The surface that this minibinder covers is largely the flank of a beta barrel, a run of strands with loops at their ends. It belongs to the protein YwiB from Eubacteriales, and it mixes hydrophobic side chains, charged groups and exposed backbone.

Target sequence: MTKENGGQAPHREEPERAGRPGGAVHKKRKLRLTVKGVQRGFGQEEVSEITTFADYFMKNEKHYIFYSETTEEGRTLKNRLTVSPDVVELKKSGCGDSLLRFREGHSETCVYQSPAGALEMVSDTRRIKMHAGEDLLRLTLEYSFYMSGMLVSDYHLTVEGKPVPEETE

Starting binder, 82 residues: MLILSPEEVKKIDPEDLKEIEEALKKFAEYQGDLEFRNSEGQVVYRARAILELDGKYLAIAGILDKDGKVLRLAIQEIEPSN

Structure prediction before any mutation:
Amino acid sequence: MTKENGGQAPHREEPERAGRPGGAVHKKRKLRLTVKGVQRGFGQEEVSEITTFADYFMKNEKHYIFYSETTEEGRTLKNRLTVSPDVVELKKSGCGDSLLRFREGHSETCVYQSPAGALEMVSDTRRIKMHAGEDLLRLTLEYSFYMSGMLVSDYHLTVEGKPVPEETE
Amino acid sequence: MLILSPEEVKKIDPEDLKEIEEALKKFAEYQGDLEFRNSEGQVVYRARAILELDGKYLAIAGILDKDGKVLRLAIQEIEPSN
């Protein structure tokens, strides 16, 4: 099954070399991920911070970050966050699937099912900032979410990942 | 868009408020990020929904406490897509 983003995976990013454990050039690693959110609307502001473990790799200038969340009811949501030079996508699955796509300076449409039928929801992305280094990965995302022309919330999301030692279980 | 204070929320018909709260809780659960805290450290949830109420279609957004009660509400009447 081909990837839905239309891009062909690179055919030879040094595939013959086994990655050395703990080596400086490791394409796949485990991160300690901190996801921090700020949301505002109606004259109110709320903050959230969660810490979890994520699987991370980079391929063809695209970063792939996989992590899970658990709801209060005990359901697991699986997240795939992908960051390419001009697009951020967040796919959530496990409690109703969703795909959010963010492009700096653009509005993106998604569809919300309602009793009145399908309703268009729009995210308007103001800023995407990505830093990726050996010891730190950081994504900052600022966007506004609209439903039927009504501003629902302004969001400021920061995802920060730090390498985890291999012996951690 | 109409923004309702906690005092104004208390004046909503109890049956309508219950329907609003049920609709909002479903969307909050769907998003899966449930522990935002306000400036007082209280856990609250932002949620959104579309529902038909009293013959009108409403786009609603709310702030709920951890028991699912609506603390603040924003309402906008919308047209059905059909």

The structures and the verdicts that follow all come from computation, and no affinity has been measured. Each variant changes the binder and is compared with the baseline, the best design up to that point.

We begin with K26F, in the binder's second helix, where the lysine makes no lasting contact with the target. The model's output is severely impaired binding. The variant cannot be placed on the target reliably, and the contacts do not explain why.

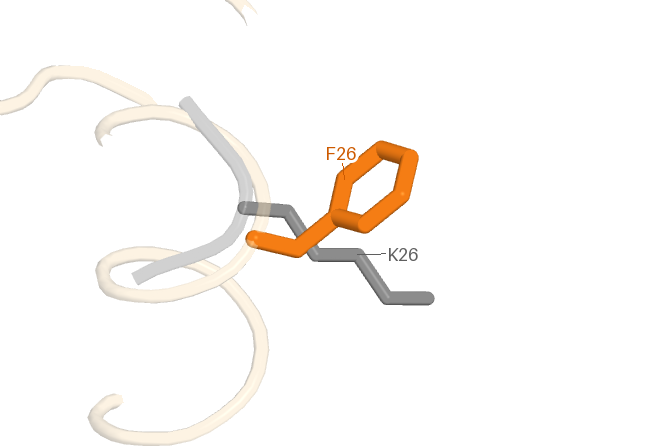
K26F laid onto the baseline pose, with the old side chain gray and the new one orange; target residues, blue in these close-ups, are too distant to be drawn. Throughout, dashed lines are the polar contacts of just the one model drawn; the text follows the consensus of the predictions, so the two can differ.

Next come Q31R in the second helix, L34V in the following loop and I63L in the third strand. Only I63 has steady partners, the target's F42 and Q44. The binder is now predicted to bind less readily. Its placement becomes uncertain, and we cannot single out a responsible change.

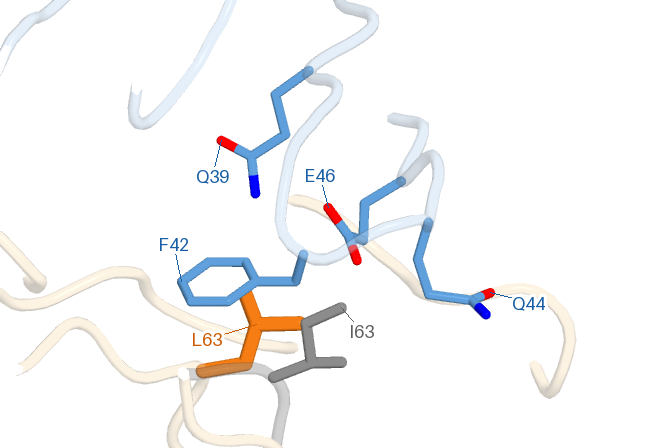
I63L with the target's Q39, F42, Q44 and E46.

F36L, V44R and R72G arrive together. Binder F36 lies in a loop across target G37 to Q39 and E46 to S48, while V44 meets target E46 and R72 meets target Q44. I'd call this a heavy loser for predicted binding. No dependable complex emerges. Losing the ring's broad footprint is a plausible cause, though the other changes could matter too.

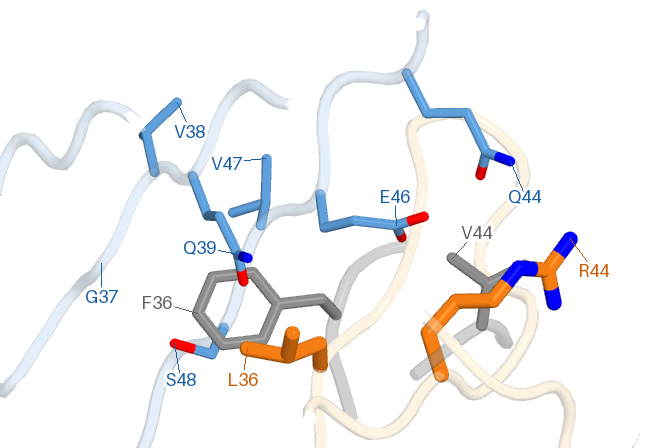
F36L and V44R with the target's G37 to Q39, Q44 and E46 to S48.

I50S alters the second strand, where isoleucine rests against target L119. Placed in the baseline, it leaves predicted binding about where it was. Serine only grazes L119, so this hydrophobic contact seems dispensable here. We keep the isoleucine.

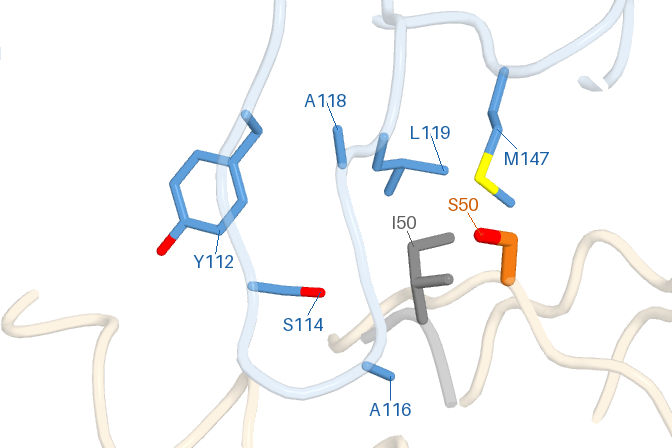
I50S with target residues including Y112, L119 and M147.

S81P sits in the binder's tail, where serine brushes target A116 and A118. The model returns improved binding, and this becomes the baseline. Proline has no steady target partner, and binder R46 loses its contact with target R40, so the contacts do not account for the gain. Proline may help by stiffening the tail.

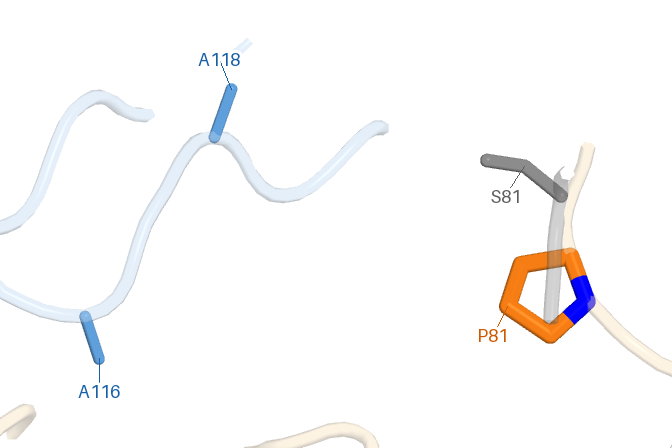
S81P with the target's A116 and A118.

Now take F36M, I60T and R72N. Binder F36 spans the target strands around V38 and V47, I60 in the third strand skims target M147 and M150, and R72 touches target Q44. This variant is expected to bind less readily. Methionine retains only target E46, and binder E35 loses its backbone hydrogen bond to target S48. T60 stays marginal, and N72 shifts to target F42. A flat ring may cover these strands better than a flexible chain, although F36M is not isolated.

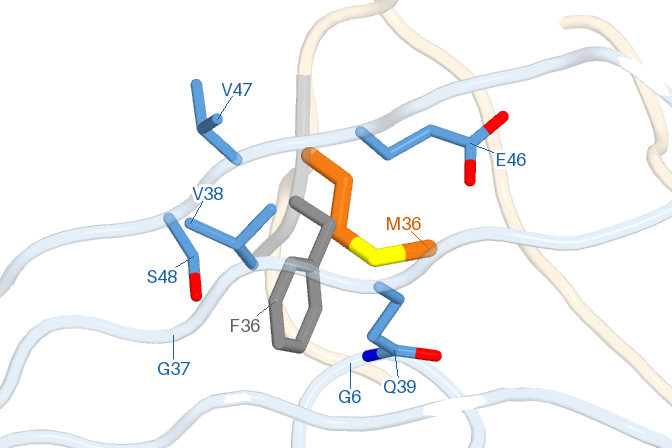
F36M with target residues including G37 to Q39 and E46 to S48.

V44H replaces the loop valine that leans on target E46. I'd count it a loser for modelled binding. Histidine finds no steady partner, the bond from binder E35 to target S48 disappears, and binder F36 leaves target G37 and V38. New hydrogen bonds from binder R46 and R72 apparently fail to offset the loosened loop.

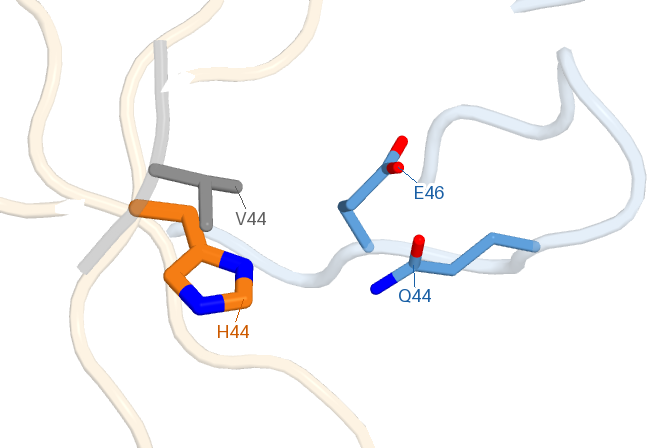
V44H with the target's Q44 and E46.

A49G removes a second-strand methyl group that only just reaches target L119 and M147. In the baseline, it shifts predicted binding very unfavorably. The model settles on no clear arrangement. Glycine is generally a poor strand former, so the damage may lie in the binder's own fold.

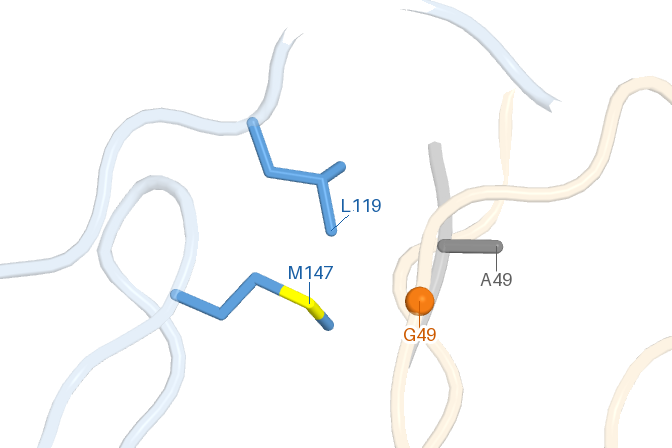
A49G with the target's L119 and M147.

A59H enlarges a third-strand alanine lightly touching target M147 and M150. The computed result is impaired binding. Yet histidine contacts target M147, S148 and M150 and hydrogen bonds to the M147 backbone. Perhaps fitting a polar ring between methionines costs more than those contacts return.

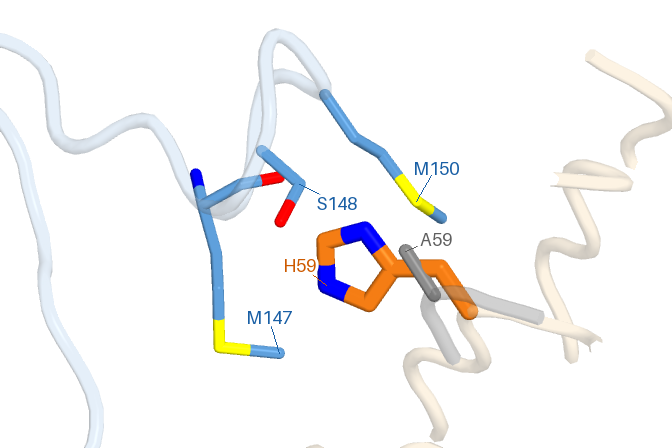
A59H with the target's M147, S148 and M150.

R48P changes a second-strand arginine lying on target M121, M147 and V152. The binder is now predicted to bind more readily, and we carry the change forward. Proline contacts target L119, M121 and M147, while binder G32 gains a backbone hydrogen bond to target K92. The likely benefit is removing a charge from a hydrophobic patch.

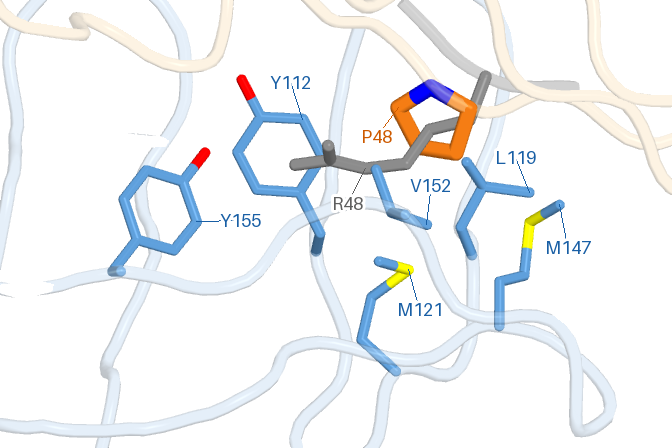
R48P with target residues including L119, M121, M147 and V152.

A61W puts tryptophan in the third strand, where alanine meets target F42 and V152. I'd mark it a loser in the prediction. The ring adds target M121 and M147, but binder Y30 leaves target P115, and the hydrogen bonds from binder G32 to target K92 and binder R46 to target V152 vanish. Its bulk may pry the interface out of position.

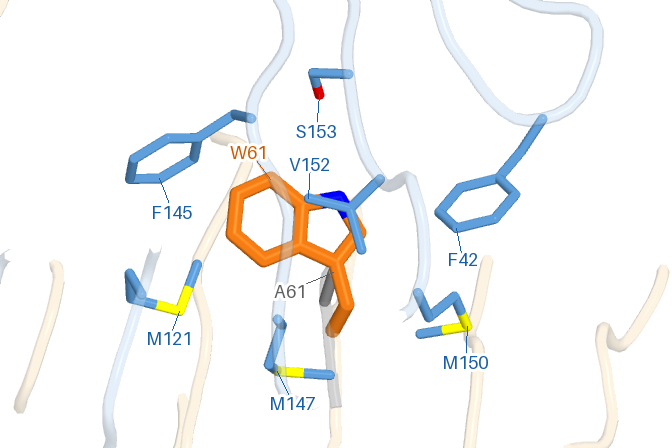
A61W with target residues including F42, M121, M147 and V152.

E35K reverses a loop charge. The glutamate makes a backbone hydrogen bond with target S48 and sits near the like-charged target E72. Introduced into the baseline, the change leaves expected binding much the same and is not kept. Lysine preserves the bond and forms a salt bridge with E72, but contacts with target F42, K92 and Y112 are lost elsewhere. An exposed salt bridge may also gain little in competition with water.

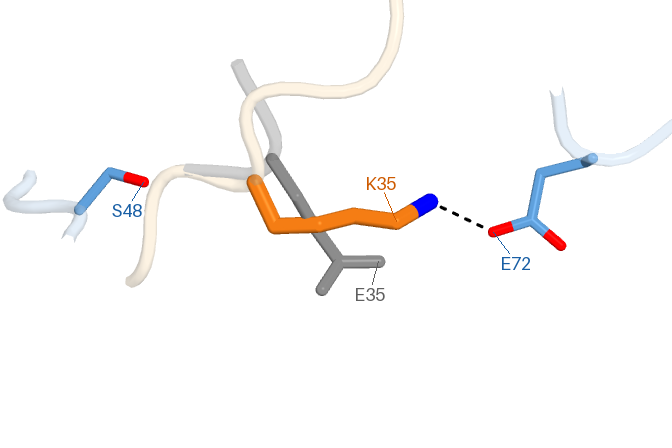
E35K with the target's S48 and E72.

Consider Y30D, I63V and R72P. Binder Y30, in the second helix, contacts target C95, S114 and P115 and makes a backbone hydrogen bond with Y112. I63 meets target F42 and Q44, and R72 also meets Q44. The model reports greatly impaired binding. It offers no trustworthy placement. Proline could disturb the fourth strand, but the effects cannot be separated.

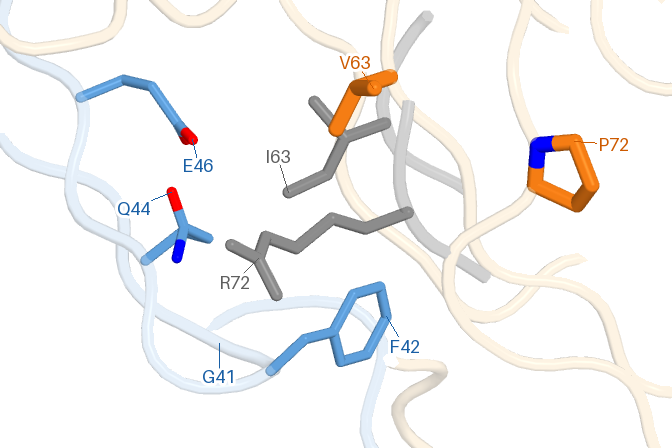
I63V and R72P laid onto the baseline pose, with the target's G41, F42, Q44 and E46.

P48W revisits the proline against target L119, M121 and M147. The binder is predicted to bind about as before, so proline stays. Tryptophan reaches target M121, F145, M147 and V152, while hydrogen bonds to target K92 and V152 drop out. That such different residues perform alike suggests that nonpolar character matters more here than size.

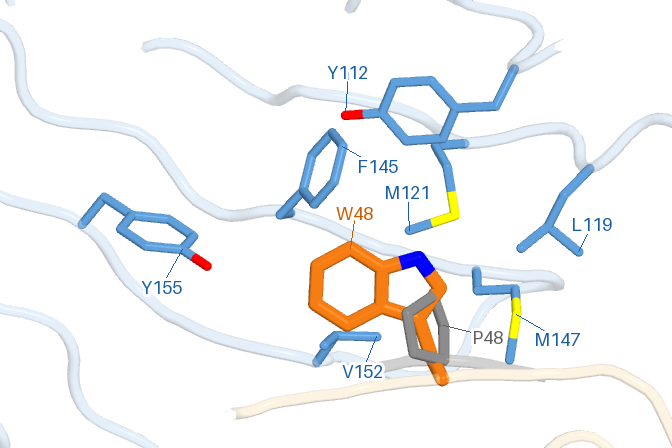
P48W with target residues including M121, F145, M147 and V152.

Q31D, V44K and Y45N follow. Binder Q31 now touches target Y112 and makes a backbone hydrogen bond with it, V44 meets target E46, and Y45 in the second strand grazes target E72. I'd call the set a heavy loser for computed binding. No convincing complex forms. A charge beside Y112 may be unwelcome, though the other changes could be responsible.

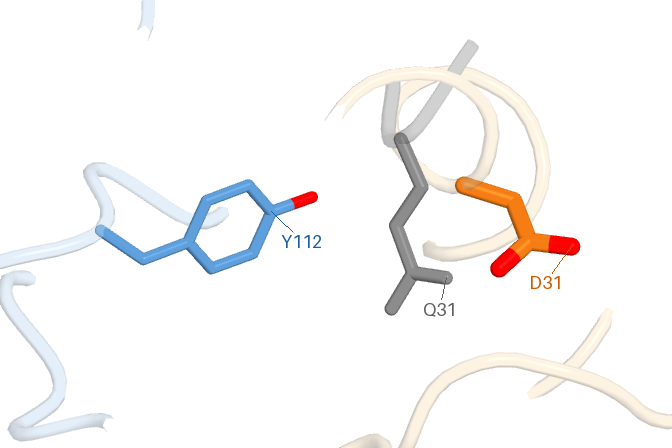
Q31D with the target's Y112.

K26E, Y30K and D33A alter the second helix and its loop. Binder K26 now meets target A116, Y30 covers target C95, S114 and P115, and D33 brushes target E69. Together they leave predicted binding roughly where it was, and none is kept. All the new side chains touch the target only faintly, while binder F27 gains target M121 and P48 gains target V152. The tyrosine thus seems replaceable, perhaps through this compensation.

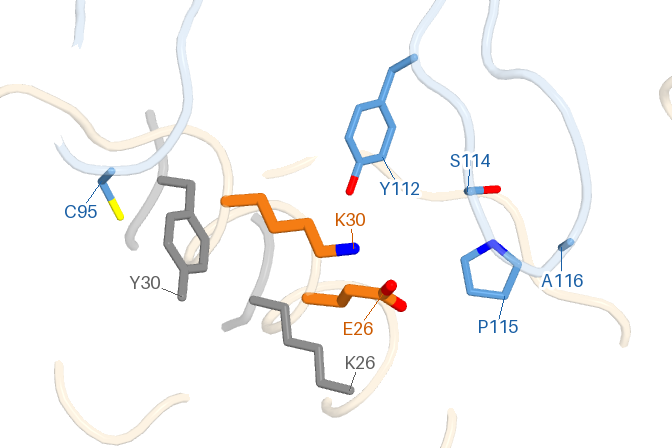
Y30K and K26E with the target's C95, Y112 and S114 to A116.

Q31F, V44H and R72Y change the residues facing target Y112, E46 and Q44, respectively. The model gives improved binding, and the set becomes the baseline. F31 lies against Y112, H44 touches and hydrogen bonds to E46, and Y72 contacts target F42 and Q44, with a hydrogen bond to Q44. Pairing rings with the target's aromatics plausibly helps, but no single change earns the credit. V44H alone was unfavorable in an earlier baseline, so its effect appears to depend on context.

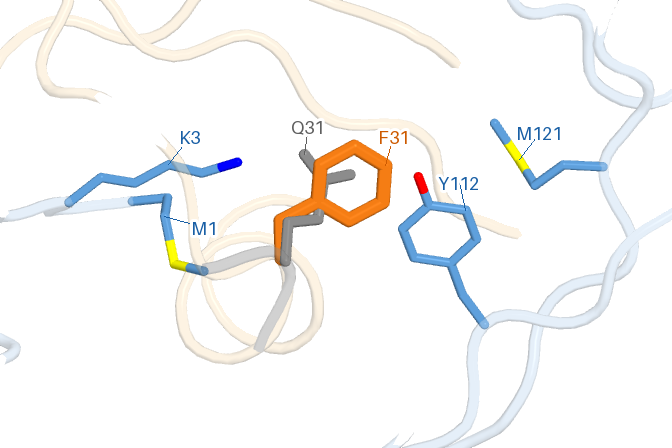
Q31F with the target's M1, K3, Y112 and M121.

Another variant combines K26F, L34P and Y72R. Binder K26 meets target A116, L34 covers target V35, S48 and I50, and Y72 engages target F42 and Q44. It is expected to bind about as before, and the baseline stands. F26 reaches target S114 and P115 as binder Y30 moves toward target G96 and D97. P34 keeps only S48, and R72 hydrogen bonds to the F42 backbone. Gains and losses may cancel, and K26F, so damaging at the start, is tolerated in this setting.

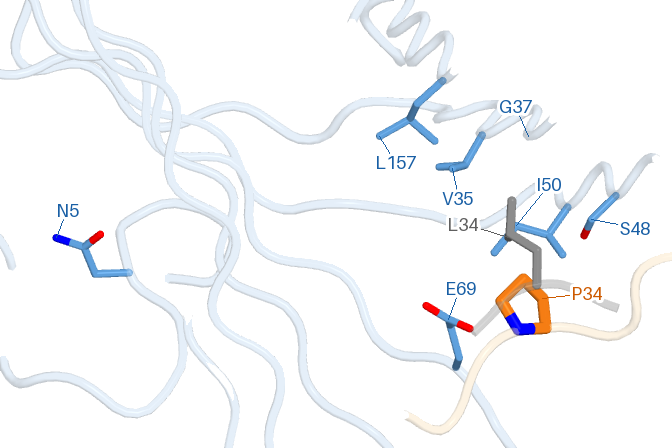
L34P with target residues including V35, G37, S48 and I50.

The best design overall carries Q31F, V44H, R48P, R72Y and S81P. It is predicted to bind far better than the starting design, and its interface is modelled with confidence.

Final binder: MLILSPEEVKKIDPEDLKEIEEALKKFAEYFGDLEFRNSEGQVHYRAPAILELDGKYLAIAGILDKDGKVLYLAIQEIEPPN

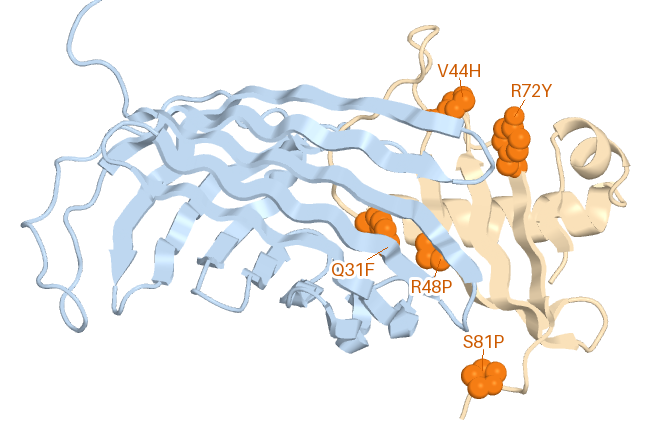
The final complex, with the target pale blue, the binder pale orange and the side chains that differ from the start as orange spheres.

What does this target want? The predictions favor a nonpolar residue, proline or tryptophan, at binder position 48 against the patch around target M121, M147 and V152. They favor keeping F36 across the target strands, although it was only changed alongside other residues. Binder R37 pairs its backbone with target V47, and binder R46 forms a salt bridge with target E46 and hydrogen bonds to the backbone around target G41. Both look central, but neither was varied.

Around these anchors, the predictions favor F31, H44 and Y72 as a set, facing target Y112, E46 and F42 with Q44, along with proline at binder position 81. Binder positions 30, 35 and 50 appear more forgiving. The models argue against glycine at 49 and against replacing the small alanines at 59 and 61 with rings, even when those rings add contacts.